# Stepwise mutation of a minibinder against a TonB-dependent receptor

The target is a TonB-dependent receptor from Campylobacterales, or possibly one domain of it.

Target sequence: MKSKPKTNICVIYYNKFDDSFVKSVPIENCTLNDIENVLLNVYPDEKHIQLDENGNEYLSGAYDITPEINKILFEKFGIKIDIENFSCQLEEEYE

Starting binder sequence: QLPASGRLTVEETPDGLFIVAFRPTLRDARRLRSYFLANPRAEDVELAEVPGGYVVEWFLRKR

In silico complex, binder last:
């Protein structure tokens, strides 16, 4: 059984005009379980965690950071995400 | 950096890693392609339409 490589939950910034990648910023002190709870608040009827073949947990996909999610992230982690000037997504990223 | 979430398939070859990811929309596939291309070691990043969506293929060559 292989253990999960280390990952971070990140905010990925894309250019609103052409969707090109701008940057990736890790969310400090944010666990996969924390993000699962945030997503369940907004999408309560969906699975947000997938298992790989070894039973390791991963975020099921990239999630758009909507104004509602942005508000929750600010409340929980104190982060300010510039969703007005960028198209932003939550993503799990290997270190 | 390399995304860990979603439907990511990794195949190891003698020359490196062949990585395939599926996205249901072109918007998300184009974003993922751009994300892969930002990696300075990225080569041969391709986007293709497939039944039900799009795949982004990336080859990460060994040093």
């Amino acid at each position: 059984m292989k253990s999960k490589p280390k990952t971070n939950i990140c905010v990925i910034y894309y250019n609103k005009f052409d969707d090109s990648f701008v940057k990736s910023v890790p969310i400090e002190n944010c666990t996969l379980n924390d993000i699962e709870n945030v997503l369940l608040n907004v999408y309560p009827d969906e699975k947000h965690i997938q298992l790989d073949e070894n039973g390791n947990e991963y975020l099921s996909g990239a999630y758009d950071i909507t104004p509602e999610i942005n508000k929750i992230l600010f409340e929980k982690f104190g982060i300010k995400i510039d969703i007005e000037n960028f198209s932003c997504q939550l993503e799990e990223e290997y270190e | 950096q390399l995304p860990a979430s979603g439907r990511l398939t990794v195949e190891e070859t003698p020359d490196g890693l062949f990585i395939v990811a599926f996205r249901p929309t072109l918007r998300d596939a184009r974003r993922l392609r751009s994300y892969f291309l930002a990696n300075p070691r990225a080569e041969d990043v391709e986007l293709a339409e497939v039944p039900g969506g799009y795949v982004v293929e990336w080859f990460l060559r060994k040093r």

Every structure and binding effect described here is computed rather than measured.

Step 1. Changing binder Arg30 to Lys leaves predicted affinity about the same. Neither side chain at this position in helix 1 keeps a contact with the target, and the positive charge is preserved. The starting design remains the incumbent, the best so far and the basis for the next step.

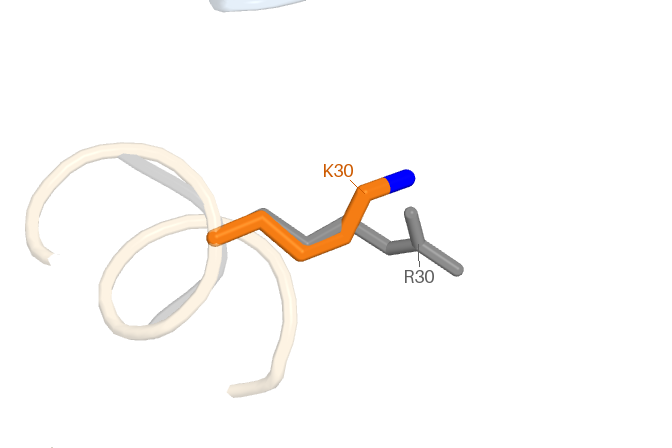
Arg30 to Lys, with the old side chain gray and the new one orange; target residues, blue in close-ups, are too distant to appear. In every panel, a dashed line is a polar contact in that particular model; only those that persist from model to model count as bonds in the text.

Step 2. Gln1 to Met, Asp28 to Arg and Arg31 to Tyr together seem to hurt modelled binding badly. In the incumbent, Gln1 rests against target Glu93, while Arg31, in helix 1, lies against target Tyr14, forms salt bridges with Asp19 and Asp64, and hydrogen-bonds to Ser87. The variant cannot be placed reliably. Tyrosine's inability to form those bridges is a plausible cause, though the mutations are not separated, and none is kept.

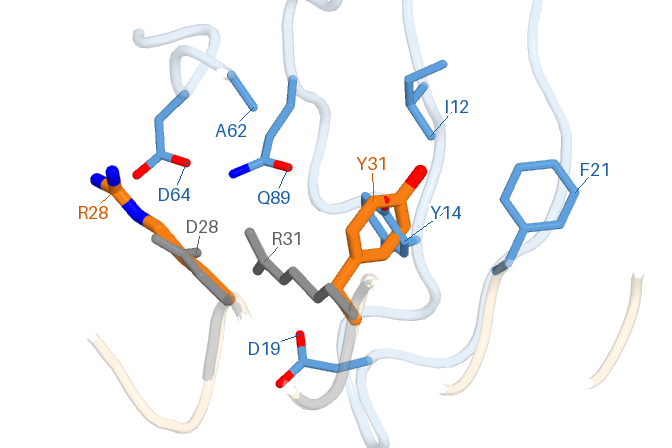
Arg31 to Tyr and Asp28 to Arg, overlaid near target Tyr14, Asp19, Asp64 and Gln89.

Step 3. For Ser5 to Asp, the predicted outcome is a loss of affinity. Ser5, in the binder's N-terminal loop, touches target Leu59 and Gly61 and hydrogen-bonds to Glu91. Aspartate would bring a negative charge beside that glutamate, which may explain why no convincing bound arrangement emerges. The incumbent stands.

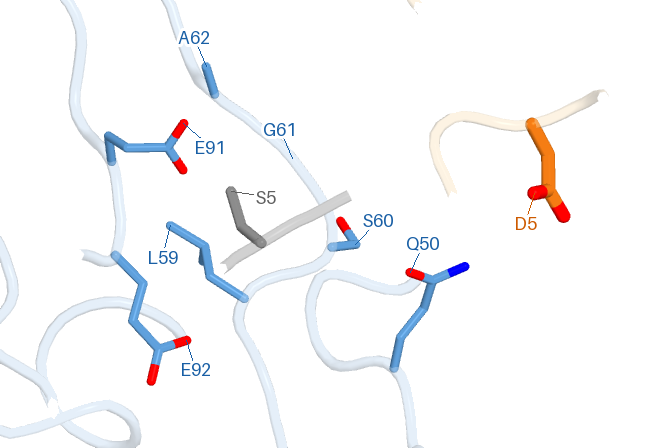
Ser5 to Asp, overlaid near target Leu59, Gly61 and Glu91.

Step 4. Pro3 to Arg, Gly6 to Val and Arg27 to Lys probably cost affinity, by the prediction. The binder shifts: position 3 leaves target Glu91 for a salt bridge with Glu46, and position 6 trades its backbone hydrogen bond with target Leu59 for contact with Ser60 and Gly61. In helix 1, Lys27 touches target Asp19, where arginine bridges to Asp64. The new contacts apparently fail to repay the old, and the mutations are dropped.

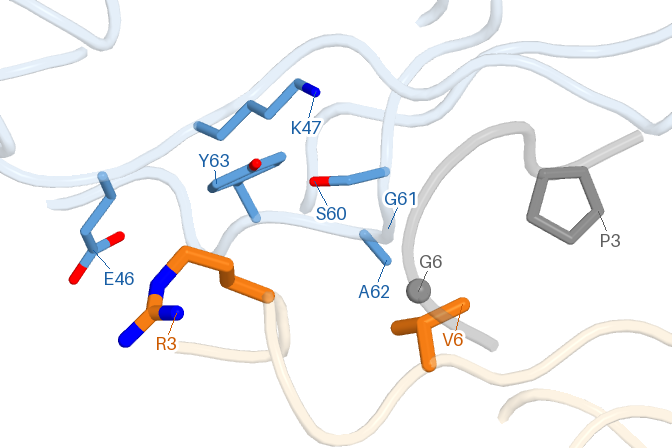
Pro3 to Arg and Gly6 to Val, with target Glu46, Ser60 and Gly61.

Step 5. Adding Arg27 to Lys and Arg31 to Asn should make binding much weaker, according to the computation. Both binder arginines pair with target Asp64, and without them the binder's placement is uncertain. Asparagine is neutral and lysine lacks arginine's broad hydrogen-bonding group, so this acidic patch is probably poorly served. Both arginines stay.

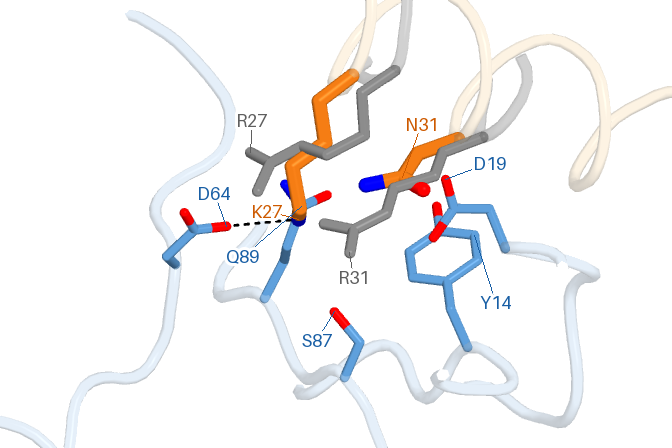
Arg31 to Asn and Arg27 to Lys, with target Tyr14, Asp19 and Asp64.

Step 6. Arg27 to Tyr, Arg31 to Lys and Tyr35 to Glu are expected to lower affinity sharply. Besides replacing the arginines, this removes a helix 1 ring that lies against target Phe21 and hydrogen-bonds to Glu93, putting an acid near that glutamate. No dependable complex results, and any of the mutations could be responsible. The incumbent is unchanged.

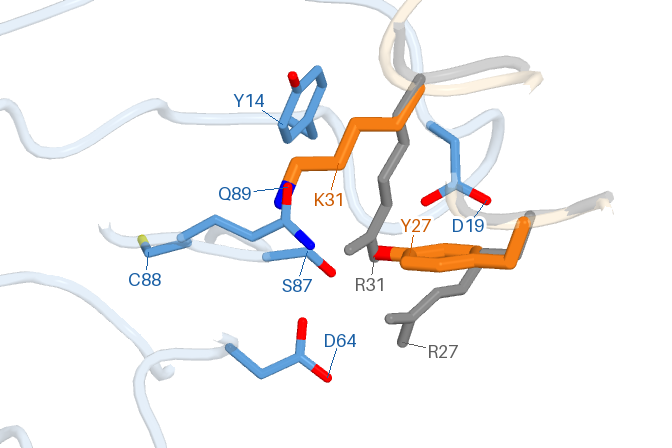
Arg31 to Lys and Arg27 to Tyr, overlaid near target Tyr14, Asp19 and Asp64.

Step 7. Within the binder, changing Pro3 to Ser increases predicted affinity. Proline in this loop only leans on target Glu91, whereas serine hydrogen-bonds to it. Proline has no hydrogen to donate, so giving the glutamate a polar partner is a likely source of the gain. This variant becomes the incumbent.

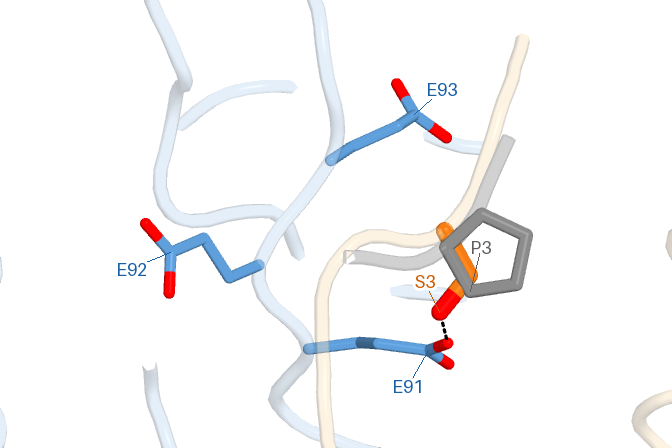
Pro3 to Ser, with target Glu91, Glu92 and Glu93.

Step 8. Ser5 to Pro, Gly6 to Arg and Ser34 to Asn seem to hurt computed binding. The binder loop loses backbone hydrogen bonds to target Leu59, Glu92 and Tyr94 as the binder moves. Arg6 now meets target Asp52 and Glu53, and position 34 in helix 1 bonds to the target backbone at Asp19 instead of Phe21. Binder Leu8 and Leu17 gain contacts, apparently too little compensation, and the incumbent holds.

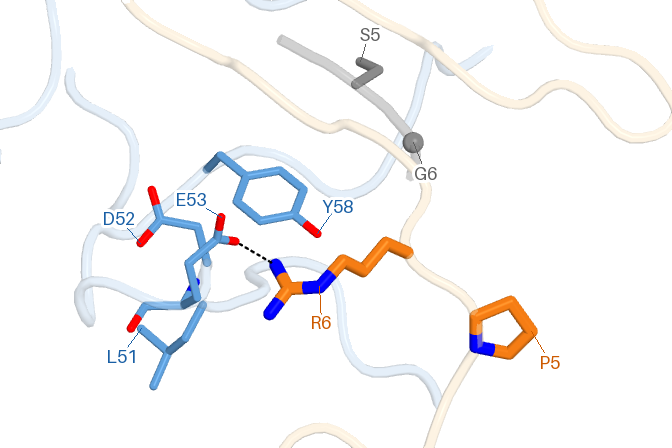
Gly6 to Arg and Ser5 to Pro, with target Asp52, Glu53 and Tyr58.

Step 9. For Asp28 to His, the predicted outcome is a large loss of affinity. Binder Asp28, in helix 1, sits near target Asp64, so removing its charge might look attractive. But it also hydrogen-bonds to target Gln89, and the histidine variant finds no clear position on the target. That bond, or the smaller side chain's fit, may outweigh the repulsion. Asp28 stays.

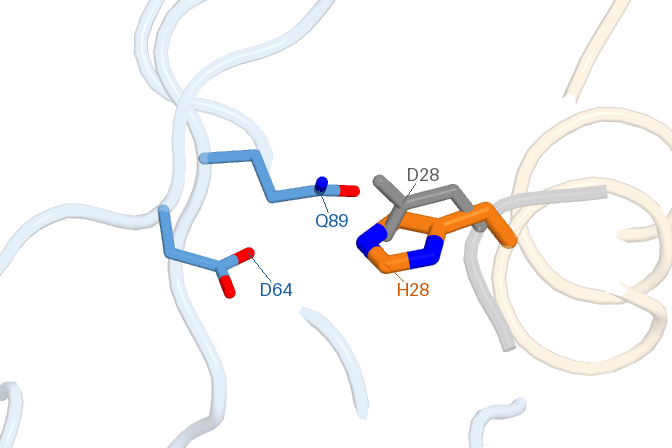
Asp28 to His, with target Asp64 and Gln89.

Step 10. The computed reading on Arg27 to Glu is probably a severe loss of affinity. Reversing the charge replaces a salt bridge to target Asp64 with likely repulsion, and the complex becomes poorly defined. Because this mutation comes alone, it shows that position 27 itself matters to the prediction. The incumbent keeps arginine.

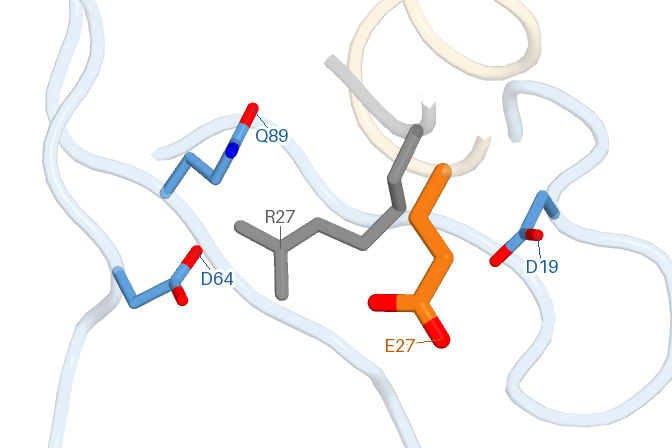
Arg27 to Glu, with target Asp19, Asp64 and Gln89.

Step 11. Adding Leu2 to Tyr, Arg23 to Tyr and Arg31 to Leu should make modelled binding far weaker. In the incumbent, Leu2 lies along target Tyr94, and Arg23, in strand 2, forms a salt bridge with target Glu91. The variant has no trustworthy placement, plausibly because neutral residues at 23 and 31 cannot pair with the target's acids as arginine does. It is discarded.

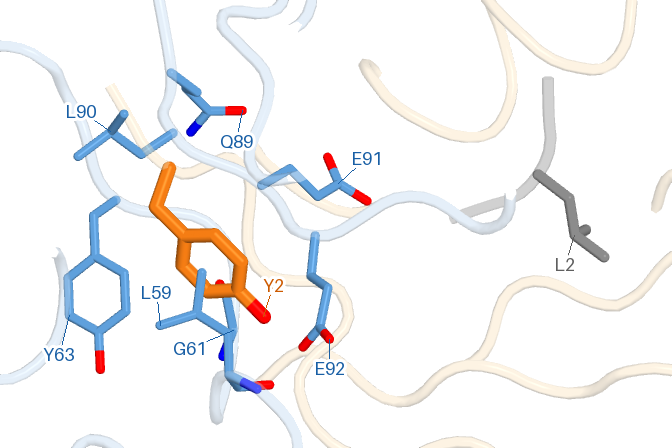
Leu2 to Tyr, overlaid near target Leu59, Tyr63 and Glu91.

Step 12. Leu2 to Phe, Arg7 to Asp and Arg27 to Lys are expected to lower affinity greatly. Phe2 preserves the backbone hydrogen bond and packing with target Tyr94, and loop position 7 only grazes the target either way. Lys27 again touches target Asp19 in place of the Asp64 bridge, and binder Ser5 slips off target Glu91. The lost bridge and added negative charge are reasonable suspects, and nothing is carried forward.

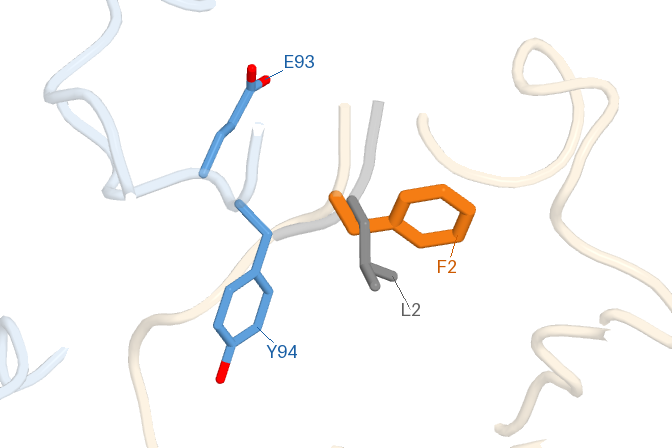
Leu2 to Phe, with target Glu93 and Tyr94.

Step 13. Changing Ser5 to Val decreases the binder's predicted affinity. In the incumbent, serine touches target Gly61 and Glu91 and hydrogen-bonds to the backbone of Glu92; valine makes no lasting contact. Binder Gln1, Ser3 and Ala4 also lose contacts, suggesting that serine steadies this arrangement of the loop. A new salt bridge from binder Arg30 to target Asp19 does not rescue it, and the incumbent stands.

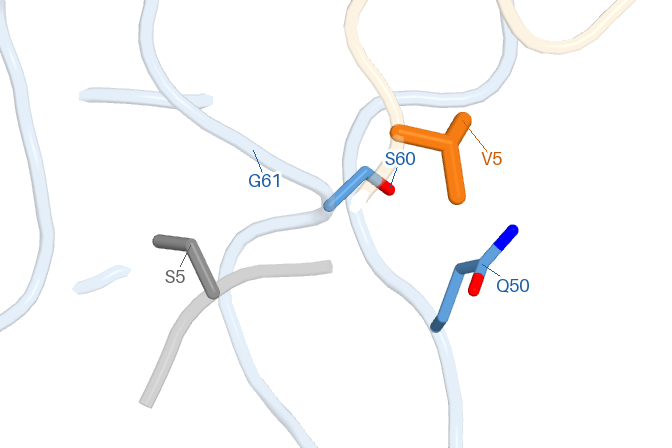
Ser5 to Val, with target Gln50, Ser60 and Gly61.

Step 14. Leu2 to Ile, Thr9 to Ser and Tyr35 to His seem to help predicted binding. Ile2 lets go of target Tyr94, and position 9, in strand 1, stays out of contact. His35 retains target Phe21 but loses tyrosine's contacts with Ile12 and Glu93. Binder Arg7 gains target Tyr58 while other loop contacts fade. These changes, mostly losses, do not explain the gain. All three mutations enter the new incumbent.

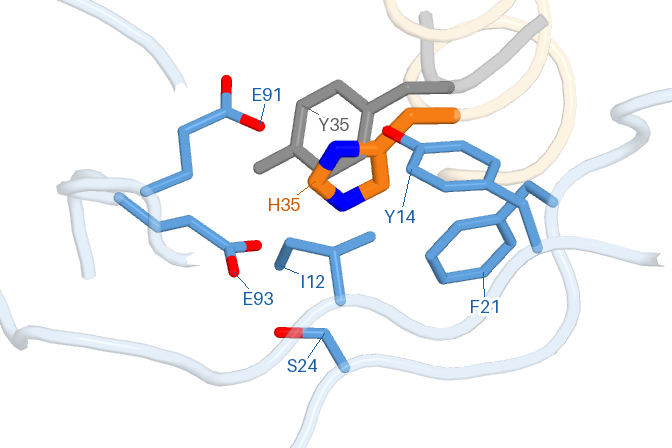
Tyr35 to His, with target Ile12, Phe21 and Glu93.

Step 15. For Ser3 to Pro with Ser5 to Asp, the predicted outcome is a large gain of affinity. By now binder Ser3 is free of the target, and Ser5 only brushes target Ser60 and Gly61. Neither replacement holds a contact, and binder Arg31 loses its hydrogen bond to target Ser87, so the contacts leave the gain unexplained. Compare steps 3 and 7, which favor serine at these positions: those preferences may apply only while the loop lies against target Glu91. Both mutations join the incumbent.

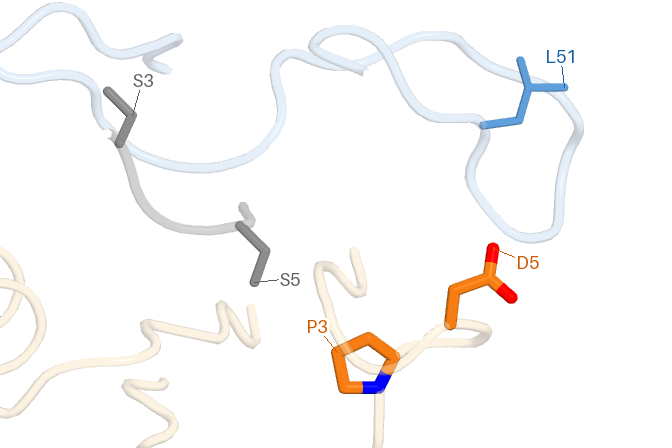
Ser3 to Pro and Ser5 to Asp, with target Leu51.

Step 16. Leu8 to Val with Arg31 to Gly probably brings a steep loss of affinity, as modelled. Binder Leu8, in strand 1, now nestles against target Tyr58 and Tyr94, which the shorter valine may not reach. Glycine removes the entire side chain that bridges to target Asp19 and Asp64. The variant cannot be positioned with confidence and is set aside.

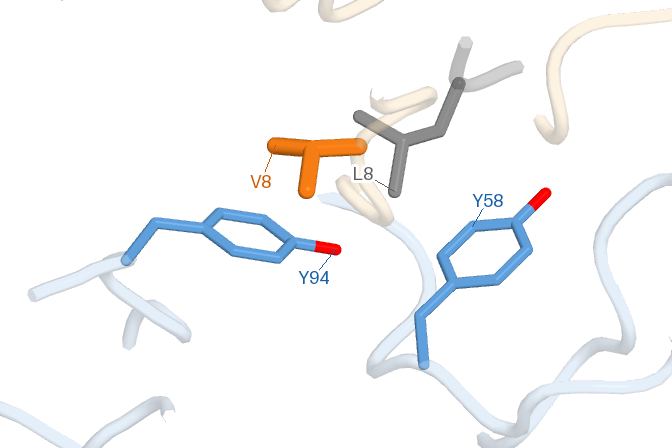
Leu8 to Val, overlaid near target Tyr58 and Tyr94.

Step 17. Adding Arg31 to Thr and His35 to Trp should make predicted binding much weaker. Threonine lacks the reach and charge for arginine's salt bridges, and tryptophan may crowd the spot where His35 now meets target Ile12, Phe21 and Glu93. With no reliable complex to inspect, both explanations remain inferences. The incumbent stays.

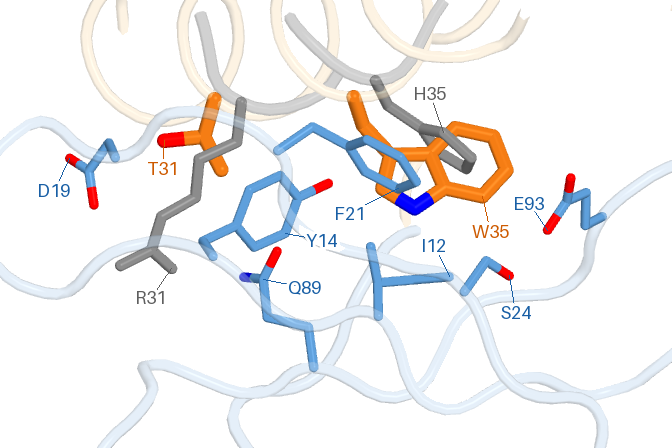
His35 to Trp and Arg31 to Thr, overlaid near target Ile12, Tyr14, Asp19, Phe21 and Glu93.

The best design overall comes from step 15 and is predicted to bind far better than the start. It carries Leu2 to Ile, Ser5 to Asp, Thr9 to Ser and Tyr35 to His, with position 3 back at proline.

Final binder sequence: QIPADGRLSVEETPDGLFIVAFRPTLRDARRLRSHFLANPRAEDVELAEVPGGYVVEWFLRKR

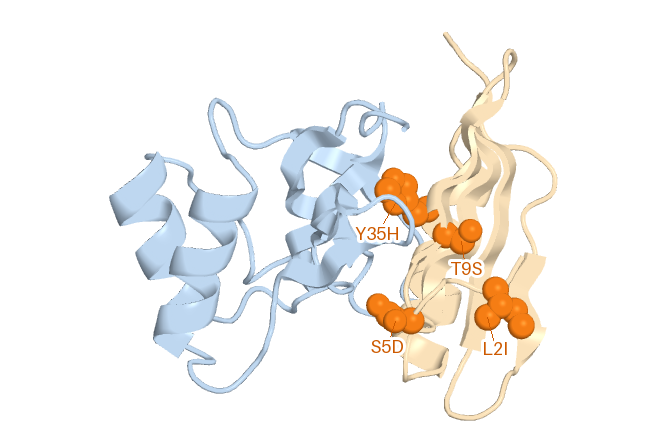
The final complex, with the target pale blue, the binder pale orange and side chains that differ from the start as orange spheres.

The predictions favor a binder that meets this target's acids with arginines: Arg27 for target Asp64, Arg31 for Asp19 and Asp64, and Arg23 for Glu91. Only Arg27 is tested alone, although every variant lacking Arg31 fares far worse. Nearby, they favor aspartate over histidine at binder position 28, where it hydrogen-bonds to target Gln89.

They also favor covering the target's aromatic rings. Target Phe21 takes a modest ring at binder position 35 and the small Ala38, while binder Ser34 bonds to its backbone. In the final model, the binder's aliphatic Leu8, Val10, Leu17, Ile19 and Leu60 gather around target Tyr94, though none is probed individually. The binder's N-terminal loop prefers serine at positions 3 and 5 while it lies on the target, but makes no steady contact in the best design.

The changes to avoid, on these predictions, are replacing the interface arginines, even with lysine, and introducing an acid where the binder pairs with a target carboxylate. Judge each mutation against the current complex, because a residue disfavored in one arrangement can be acceptable in another.